Client: My target is a DUF3077 domain-containing protein from Pseudomonas. What is the site like?

Consultant: Mostly helical, with nonpolar side chains among polar and charged ones. All structures and outcomes here come from computation, not measurement.

Client: The target sequence is: MNSQNTELGVTPLLTNSSEFHFVGERPFFTVLAGIPVADALREASCFLAAGEAILTKALDGGLSVDEVFGIKLLMATAKALVDSSTAPIQFGNRQGGAK

My starting minibinder, of 85 residues, is: NEAKELLVEVLLRYFEVEGLFIIALSNDPDAAKKGVKRLFNDFEKIIEDIYDDDDDDDEEELEKVKKRLEKKYKKLVKKIKKKAQ

Backbone model:
């Protein structure tokens, strides 16, 4: 039995895919297309809050190599979530449309 | 409209956190100031690209958001100066 969870009268803006965390030319991660943009952006805020918390504690005392890696990944994830959302907001990508 | 407002809020927060990251990684206040200034210029362009310059309401909102970005930039510069003392 197939069911569609379509909200009546509301069509959310949806993300485009956005690749991140490259080693050489290979991305290890991607933001999936078709996620509600509001959810993607709220997640970006969560990743940014995590980065800020680490940075606030380490601002004068320095960062370990592992902390730098962790913050870079948090920031790259937030950036990818933002990048997945910008064009949909500008051009109105709704319901399964690709850019 | 609500999605655009959320995007702008996230971008302003991204700028602030990235600026803190630059400050935390740098022991040279001149290098930190240059990095934060470059970041500010980059984010000004990103924000300008969100708004339609043919729309009067967008122009007004763009100016408000630019002032918010500049305020955060000035706070980051103050942090660089305080860390250097």
């Amino acid at each position: 039995m197939n069911s569609q969870n379509t909200e009546l009268g509301v069509t959310p803006l949806l993300t485009n895919s956005s690749e991140f965390h490259f080693v050489g030319e290979r991305p290890f991660f991607t933001v999936l297309a078709g996620i509600p943009v509001a959810d993607a952006l709220r997640e970006a805020s969560c990743f940014l809050a995590a980065g800020e918390a680490i940075l606030t504690k380490a601002l004068d005392g320095g960062l370990s190599v592992d902390e730098v890696f962790g913050i870079k990944l948090l920031m790259a994830t937030a950036k990818a979530l933002v990048d997945s959302s910008t064009a949909p907001i500008q051009f109105g990508n709704r319901q399964g449309g690709a850019k | 409209n609500e999605a655009k407002e959320l995007l702008v809020e996230v971008l302003l927060r991204y700028f602030e956190v990235e600026g803190l990251f630059i400050i935390a990684l740098s022991n040279d206040p001149d290098a930190a100031k240059k990095g934060v200034k470059r970041l500010f210029n980059d984010f000004e362009k990103i924000i300008e690209d969100i708004y339609d310059d043919d729309d009067d309401d967008d122009e007004e909102e763009l100016e408000k958001v630019k002032k918010r970005l500049e305020k955060k930039y000035k706070k980051l510069v103050k942090k660089i100066k305080k860390k250097a003392q």

Each mutant builds on the best binder so far, the reference. Binder Phe21 touches target Leu55, Leu63, Ile71 and Lys72, and Ile23 meets target Leu59. Is Phe21Tyr/Ile23Phe a better binder?

Consultant: No, it's predicted to be far poorer. Tyr21 trades target Leu63 for Met75, while Phe23 keeps target Leu59. A hydroxyl may suit this greasy patch badly, or Phe23 may be too bulky.

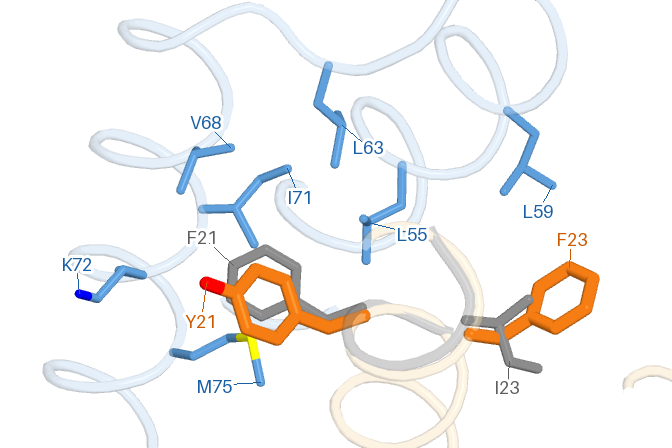
Phe21Tyr/Ile23Phe near target Leu55, Leu59 and Ile71, with old side chains gray, new ones orange and target residues blue. Each close-up shows one of several predicted models, with close polar atoms joined by dashes; the text follows the consensus of the predictions, so the two can differ.

Client: Binder Glu18 rests on target Met75, and Leu20 on target Leu55. Does Glu18Ser/Leu20Phe strengthen, weaken or preserve binding?

Consultant: Weakens, by this estimate. Both new residues merely graze those partners, and binder Ile23 loses target Leu59. Serine may be too short, and phenylalanine awkwardly shaped.

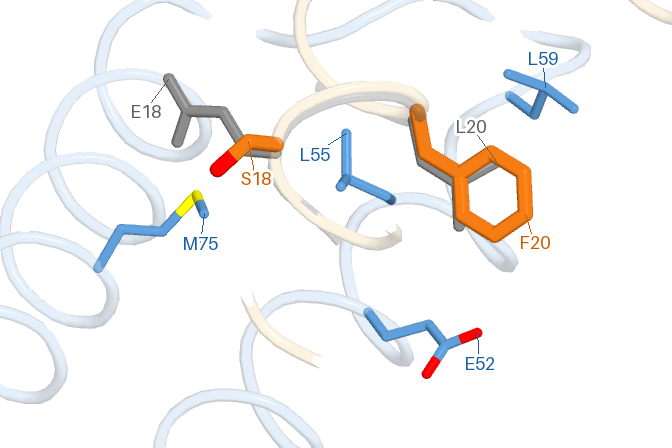
Glu18Ser/Leu20Phe near target Glu52, Leu55 and Met75.

Client: Binder Tyr14 touches target Leu48, Met75, Ala78 and Lys79, hydrogen-bonding to Met75's backbone; binder Lys83 brushes target Leu59 and Asp60. Would Tyr14His/Lys83Glu improve things?

Consultant: Probably not; it looks worse. His14 keeps only target Leu48 and Lys79, and Glu83 has no stable contact. Binder Leu20 and Ile23 also lose packing. That loosening, or negative charge near target Asp60, could be responsible.

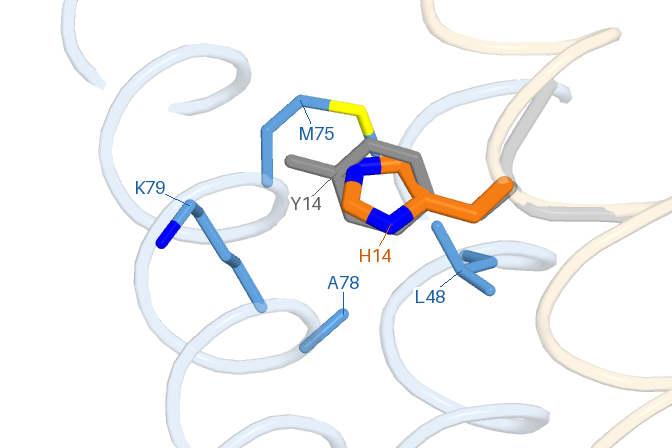
Tyr14His beside target Leu48, Met75, Ala78 and Lys79.

Client: Binder Leu6 lies against target Ala38, Leu41 and Arg42. Would Leu6Met/Tyr14Gln, replacing that same tyrosine, help or hurt?

Consultant: Help, the predictions say, so this becomes the reference. Met6 keeps target Ala38 and Leu41, Gln14 only target Leu48, and binder Phe21 gains target Val68 and Met75. Flexible side chains may let the helix settle better, though neither substitution can be credited alone.

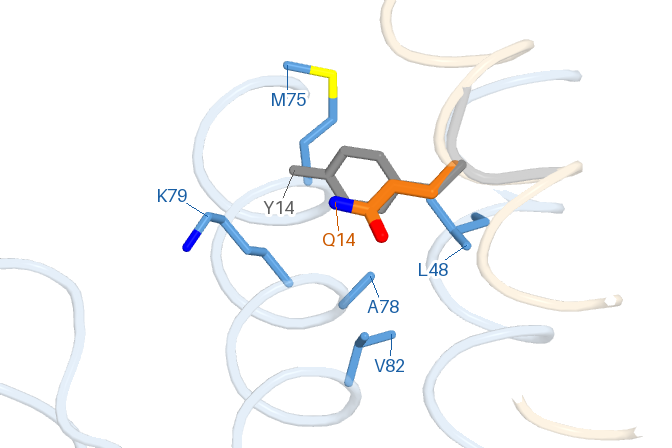
Tyr14Gln beside target Leu48, Met75 and Lys79.

Client: Binder Arg13 touches target Leu48 and Ala49 and forms a salt bridge with Glu52; binder Phe21 covers the patch around target Ile71. Does Arg13Thr/Phe21Leu beat the reference?

Consultant: No, its modelled binding is far poorer. Thr13 retains only target Leu48, and Leu21 only target Leu55 and Ile71. Binder Leu20 and Ile23 lose packing too. Threonine may be too short to replace arginine's polar contact.

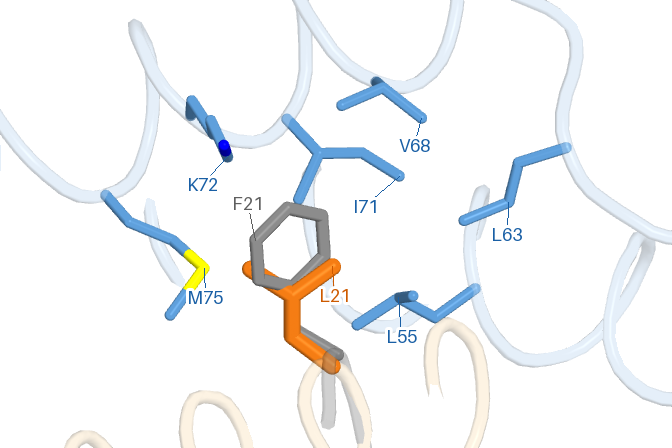
Phe21Leu among target Leu55, Val68, Ile71 and Met75.

Client: Binder Leu25 skims target Leu63 and Val68, and binder Lys79 skims target Leu59. What is your estimate for Leu25Ile/Lys79Val?

Consultant: Predicted binding is preserved, and the reference stays. Both replacements make the same faint contacts, so these positions probably contribute little.

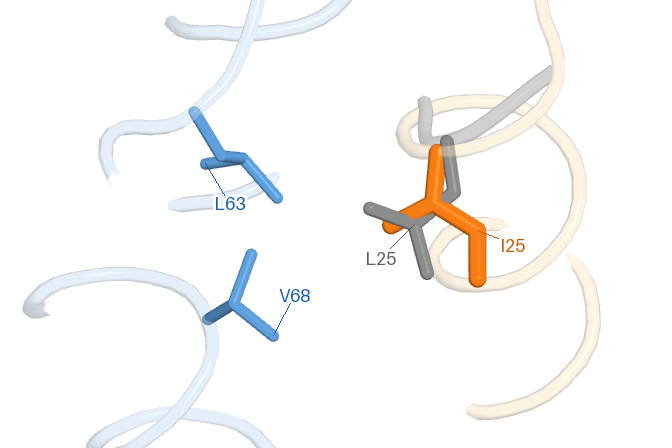
Leu25Ile near target Leu63 and Val68.

Client: Binder Ala24 hardly reaches target Leu55, Leu59 and Leu63, while Arg13 pairs with target Glu52. Would Arg13Gln/Ala24Val make the binder better?

Consultant: Probably, yes, and both substitutions carry forward. Gln13 gives up the salt bridge but hydrogen-bonds to target Ser45's side chain and backbone, still touching Leu48. Val24 nestles against target Leu55, Ala58, Leu59 and Leu63, and binder Val17 gains target Gly51. The amide's bonds, the fuller nonpolar packing or both could explain the gain.

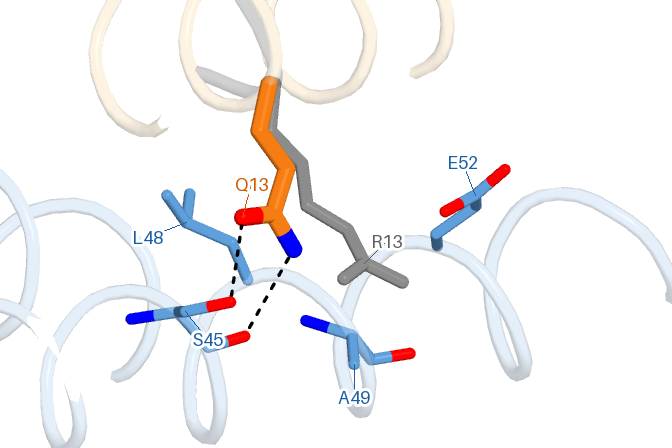
Arg13Gln beside target Ser45, Leu48 and Glu52.

Client: Binder Lys4 grazes target Ile89, and Leu20 now sits against target Glu52 and Leu55. Would Lys4Met/Leu20Asn help or hurt?

Consultant: Hurt, and badly, in the prediction. No reliable bound arrangement emerges, so there are no contacts to interpret. Putting polar asparagine against target Leu55 is a plausible cause.

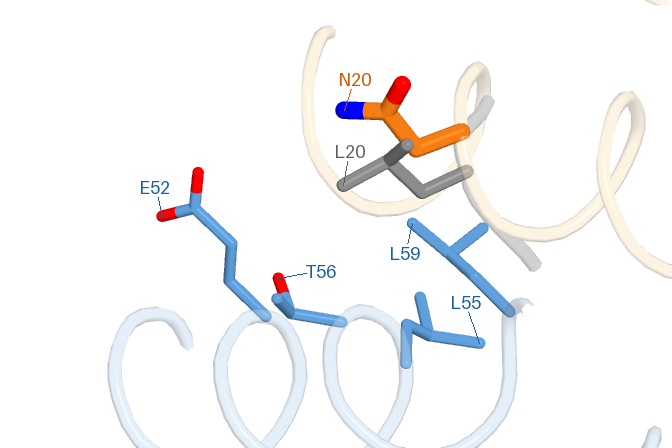
Leu20Asn with target Glu52, Leu55, Thr56 and Leu59.

Client: Binder Glu18 contacts target Met75, and binder Lys83 just reaches target Leu59. Is the Glu18Ile/Lys83Tyr mutant better?

Consultant: No, it's expected to bind less well. Ile18 keeps target Met75 and Tyr83 leans on target Leu59, but binder Leu11 loses target Val82, and Phe21 swaps target Val68 for Leu63. Branched isoleucine may seat the helix differently.

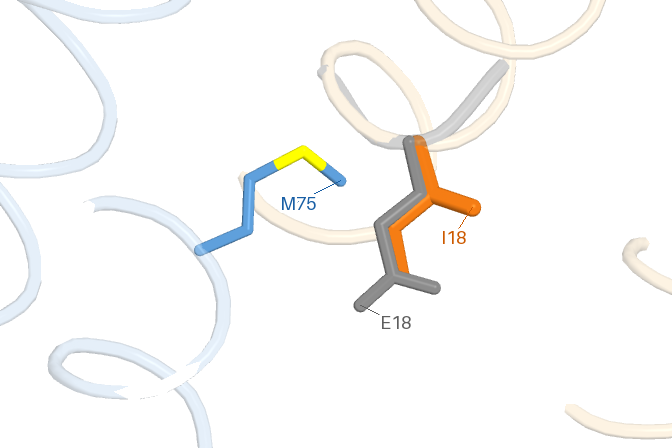
Glu18Ile next to target Met75.

Client: Binder Phe21 touches target Leu55, Val68, Ile71, Lys72 and Met75; binder Ile50, in the second helix, brushes target Gln90. How does Phe21Leu/Ile50Val affect binding?

Consultant: Preserves it, by this estimate; the reference stands. Leu21 keeps just target Leu55 and Ile71, and Val50 remains peripheral. The ring appears dispensable here, which suggests Arg13Thr drove the earlier Arg13Thr/Phe21Leu loss, although the background differs.

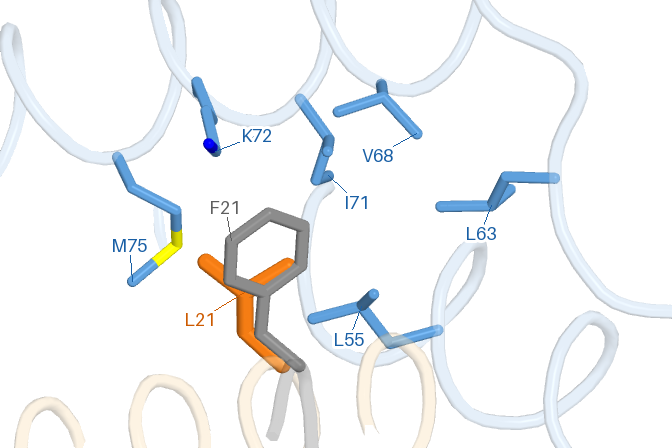
Phe21Leu among target Leu55, Ile71, Lys72 and Met75.

Client: Beside that phenylalanine's patch, binder Val24 meets target Leu55, Ala58, Leu59 and Leu63. Would Phe21Met/Val24Trp be an improvement?

Consultant: Probably not; it looks far worse. Met21 loses target Val68, and Trp24 exchanges target Leu59 for Val68. Binder Val17 and Leu20 lose contacts as well, suggesting that bulky tryptophan props the helix away.

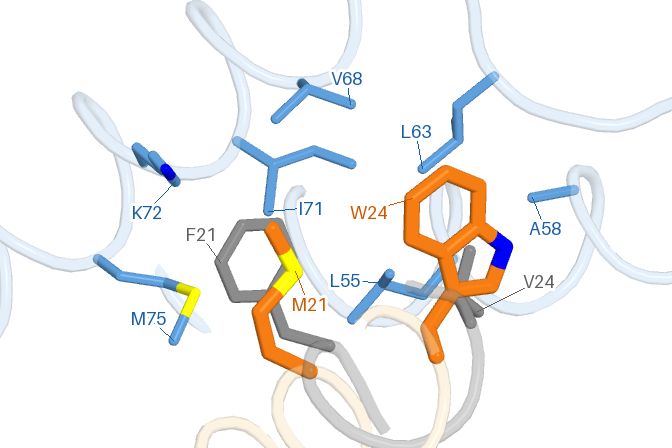
Phe21Met/Val24Trp near target Leu55, Ala58, Leu63 and Val68.

Client: With binder Glu18 on target Met75, and Leu20 on target Glu52 and Leu55, would Glu18Tyr/Leu20Val help or hurt?

Consultant: Hurt greatly, as modelled. Tyr18 adds a hydrogen bond to target Met75's backbone, while Val20 trades target Glu52 for Leu59. Contacts with target Gly51 and Val68 disappear. The added bond apparently cannot offset the disturbed packing.

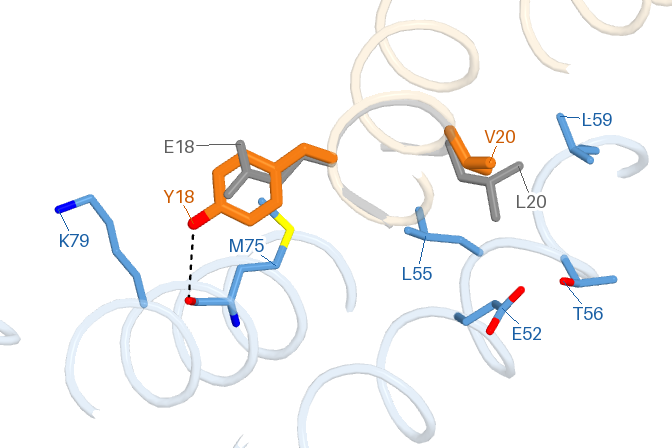
Glu18Tyr/Leu20Val near target Glu52, Leu55, Leu59 and Met75.

Client: Binder Gln13 hydrogen-bonds to target Ser45, and Ile23 now only skims target Leu59. Is Gln13Met/Ile23Asn better than the reference?

Consultant: No, it's computed to be much poorer. The binder shifts, putting Met13 against target Leu48, Met75, Ala78 and Lys79, and Asn23 faintly against target Ile89. Methionine cannot reproduce the amide's hydrogen bonds, which may help position the helix.

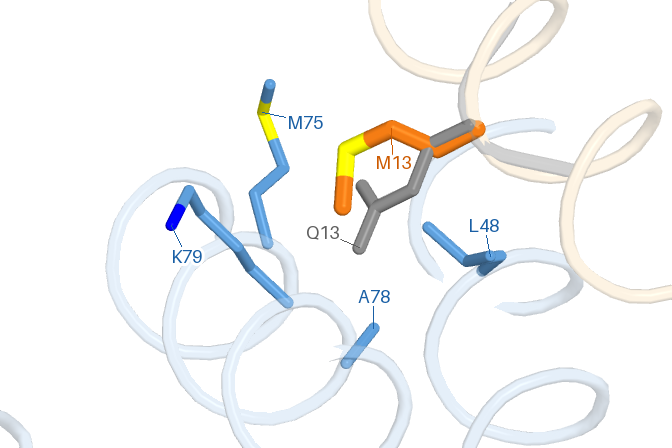
Gln13Met near target Leu48, Met75, Ala78 and Lys79, with the old binder overlaid on the new pose.

Client: Does Gln13Thr/Val24Leu, changing the partners of target Ser45 and the patch around target Leu59, strengthen, weaken or preserve binding?

Consultant: Weakens, by this estimate. Leu24 keeps valine's partners, but Thr13 touches only target Leu48, and binder Val17 loses target Gly51. The missing bonds to target Ser45 seem the likelier cause.

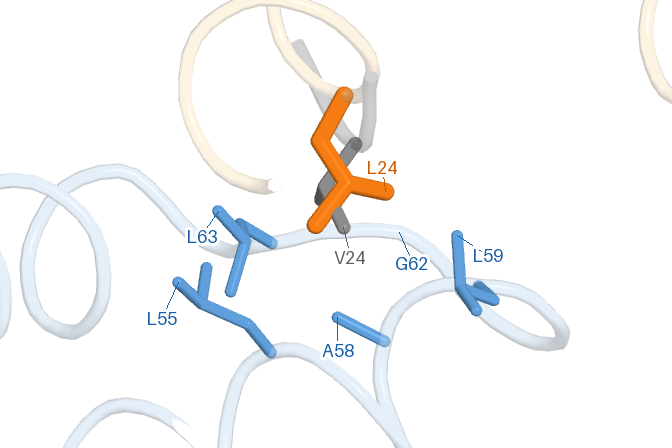
Val24Leu among target Leu55, Ala58, Leu59 and Leu63.

Client: Would Gln13Thr/Glu18Leu, at the residues facing target Ser45 and Met75, make the binder better?

Consultant: Probably not; it looks much worse. Thr13 again misses target Ser45. Leu18 keeps target Met75, but binder Leu11 loses target Val82, as in the Ile18 mutant. Removing glutamate may compound the cost of the lost hydrogen bonds.

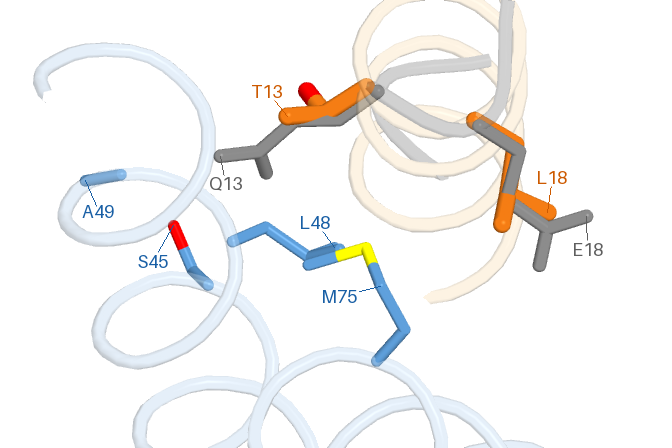
Gln13Thr/Glu18Leu near target Ser45, Leu48 and Met75.

Client: Binder Ala3 touches target Ile89, and Leu11 touches target Val82. Would Ala3Ile/Leu11Trp help or hurt?

Consultant: Neither, really, in the prediction. Ile3 adds target Ala38 and Trp11 adds target Thr86, which binder Leu7 loses. At target Gln90, binder Ile50 gains packing while binder Asp49 loses a backbone hydrogen bond. Gains and losses may cancel.

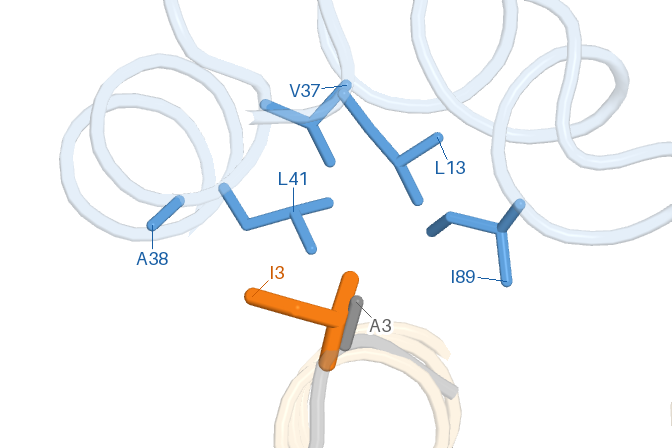
Ala3Ile near target Ala38, Leu41 and Ile89.

Client: Which design comes out best overall?

Consultant: Leu6Met/Arg13Gln/Tyr14Gln/Ala24Val, which has a confidently modelled interface and is predicted to bind better than the start: NEAKEMLVEVLLQQFEVEGLFIIVLSNDPDAAKKGVKRLFNDFEKIIEDIYDDDDDDDEEELEKVKKRLEKKYKKLVKKIKKKAQ

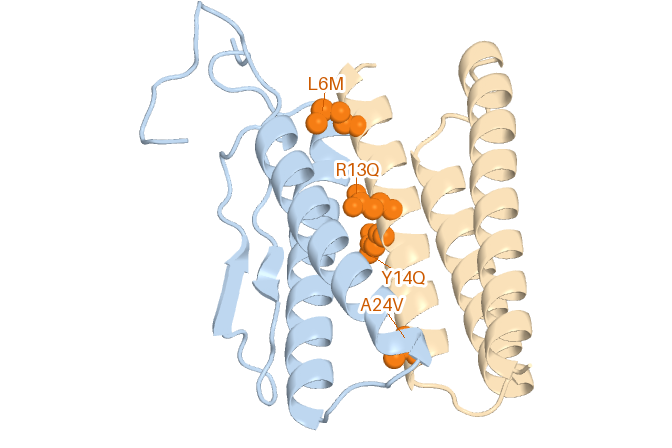
The final complex, with target pale blue, binder pale orange and side chains that differ from the start as orange spheres.

Client: What does this target want from a binder?

Consultant: The predictions favor a first helix with a largely nonpolar face. Binder Met6, Leu7 and Val10 gather around target Leu41; binder Val17 meets target Leu48 and Met75; and binder Leu20, Phe21 and Val24 surround target Leu55. They also favor glutamine at binder position 13, bonding to target Ser45, glutamine at 14 alongside Met6, and a compact valine at 24. Leucine seems tolerated at 21.

They favor keeping binder Glu18 and Leu20, since every mutant replacing either fares worse, though contacts don't explain the preference for glutamate. They disfavor threonine or methionine at 13 and side chains larger than valine at 24. Because the substitutions come in pairs, each single-position preference remains an inference.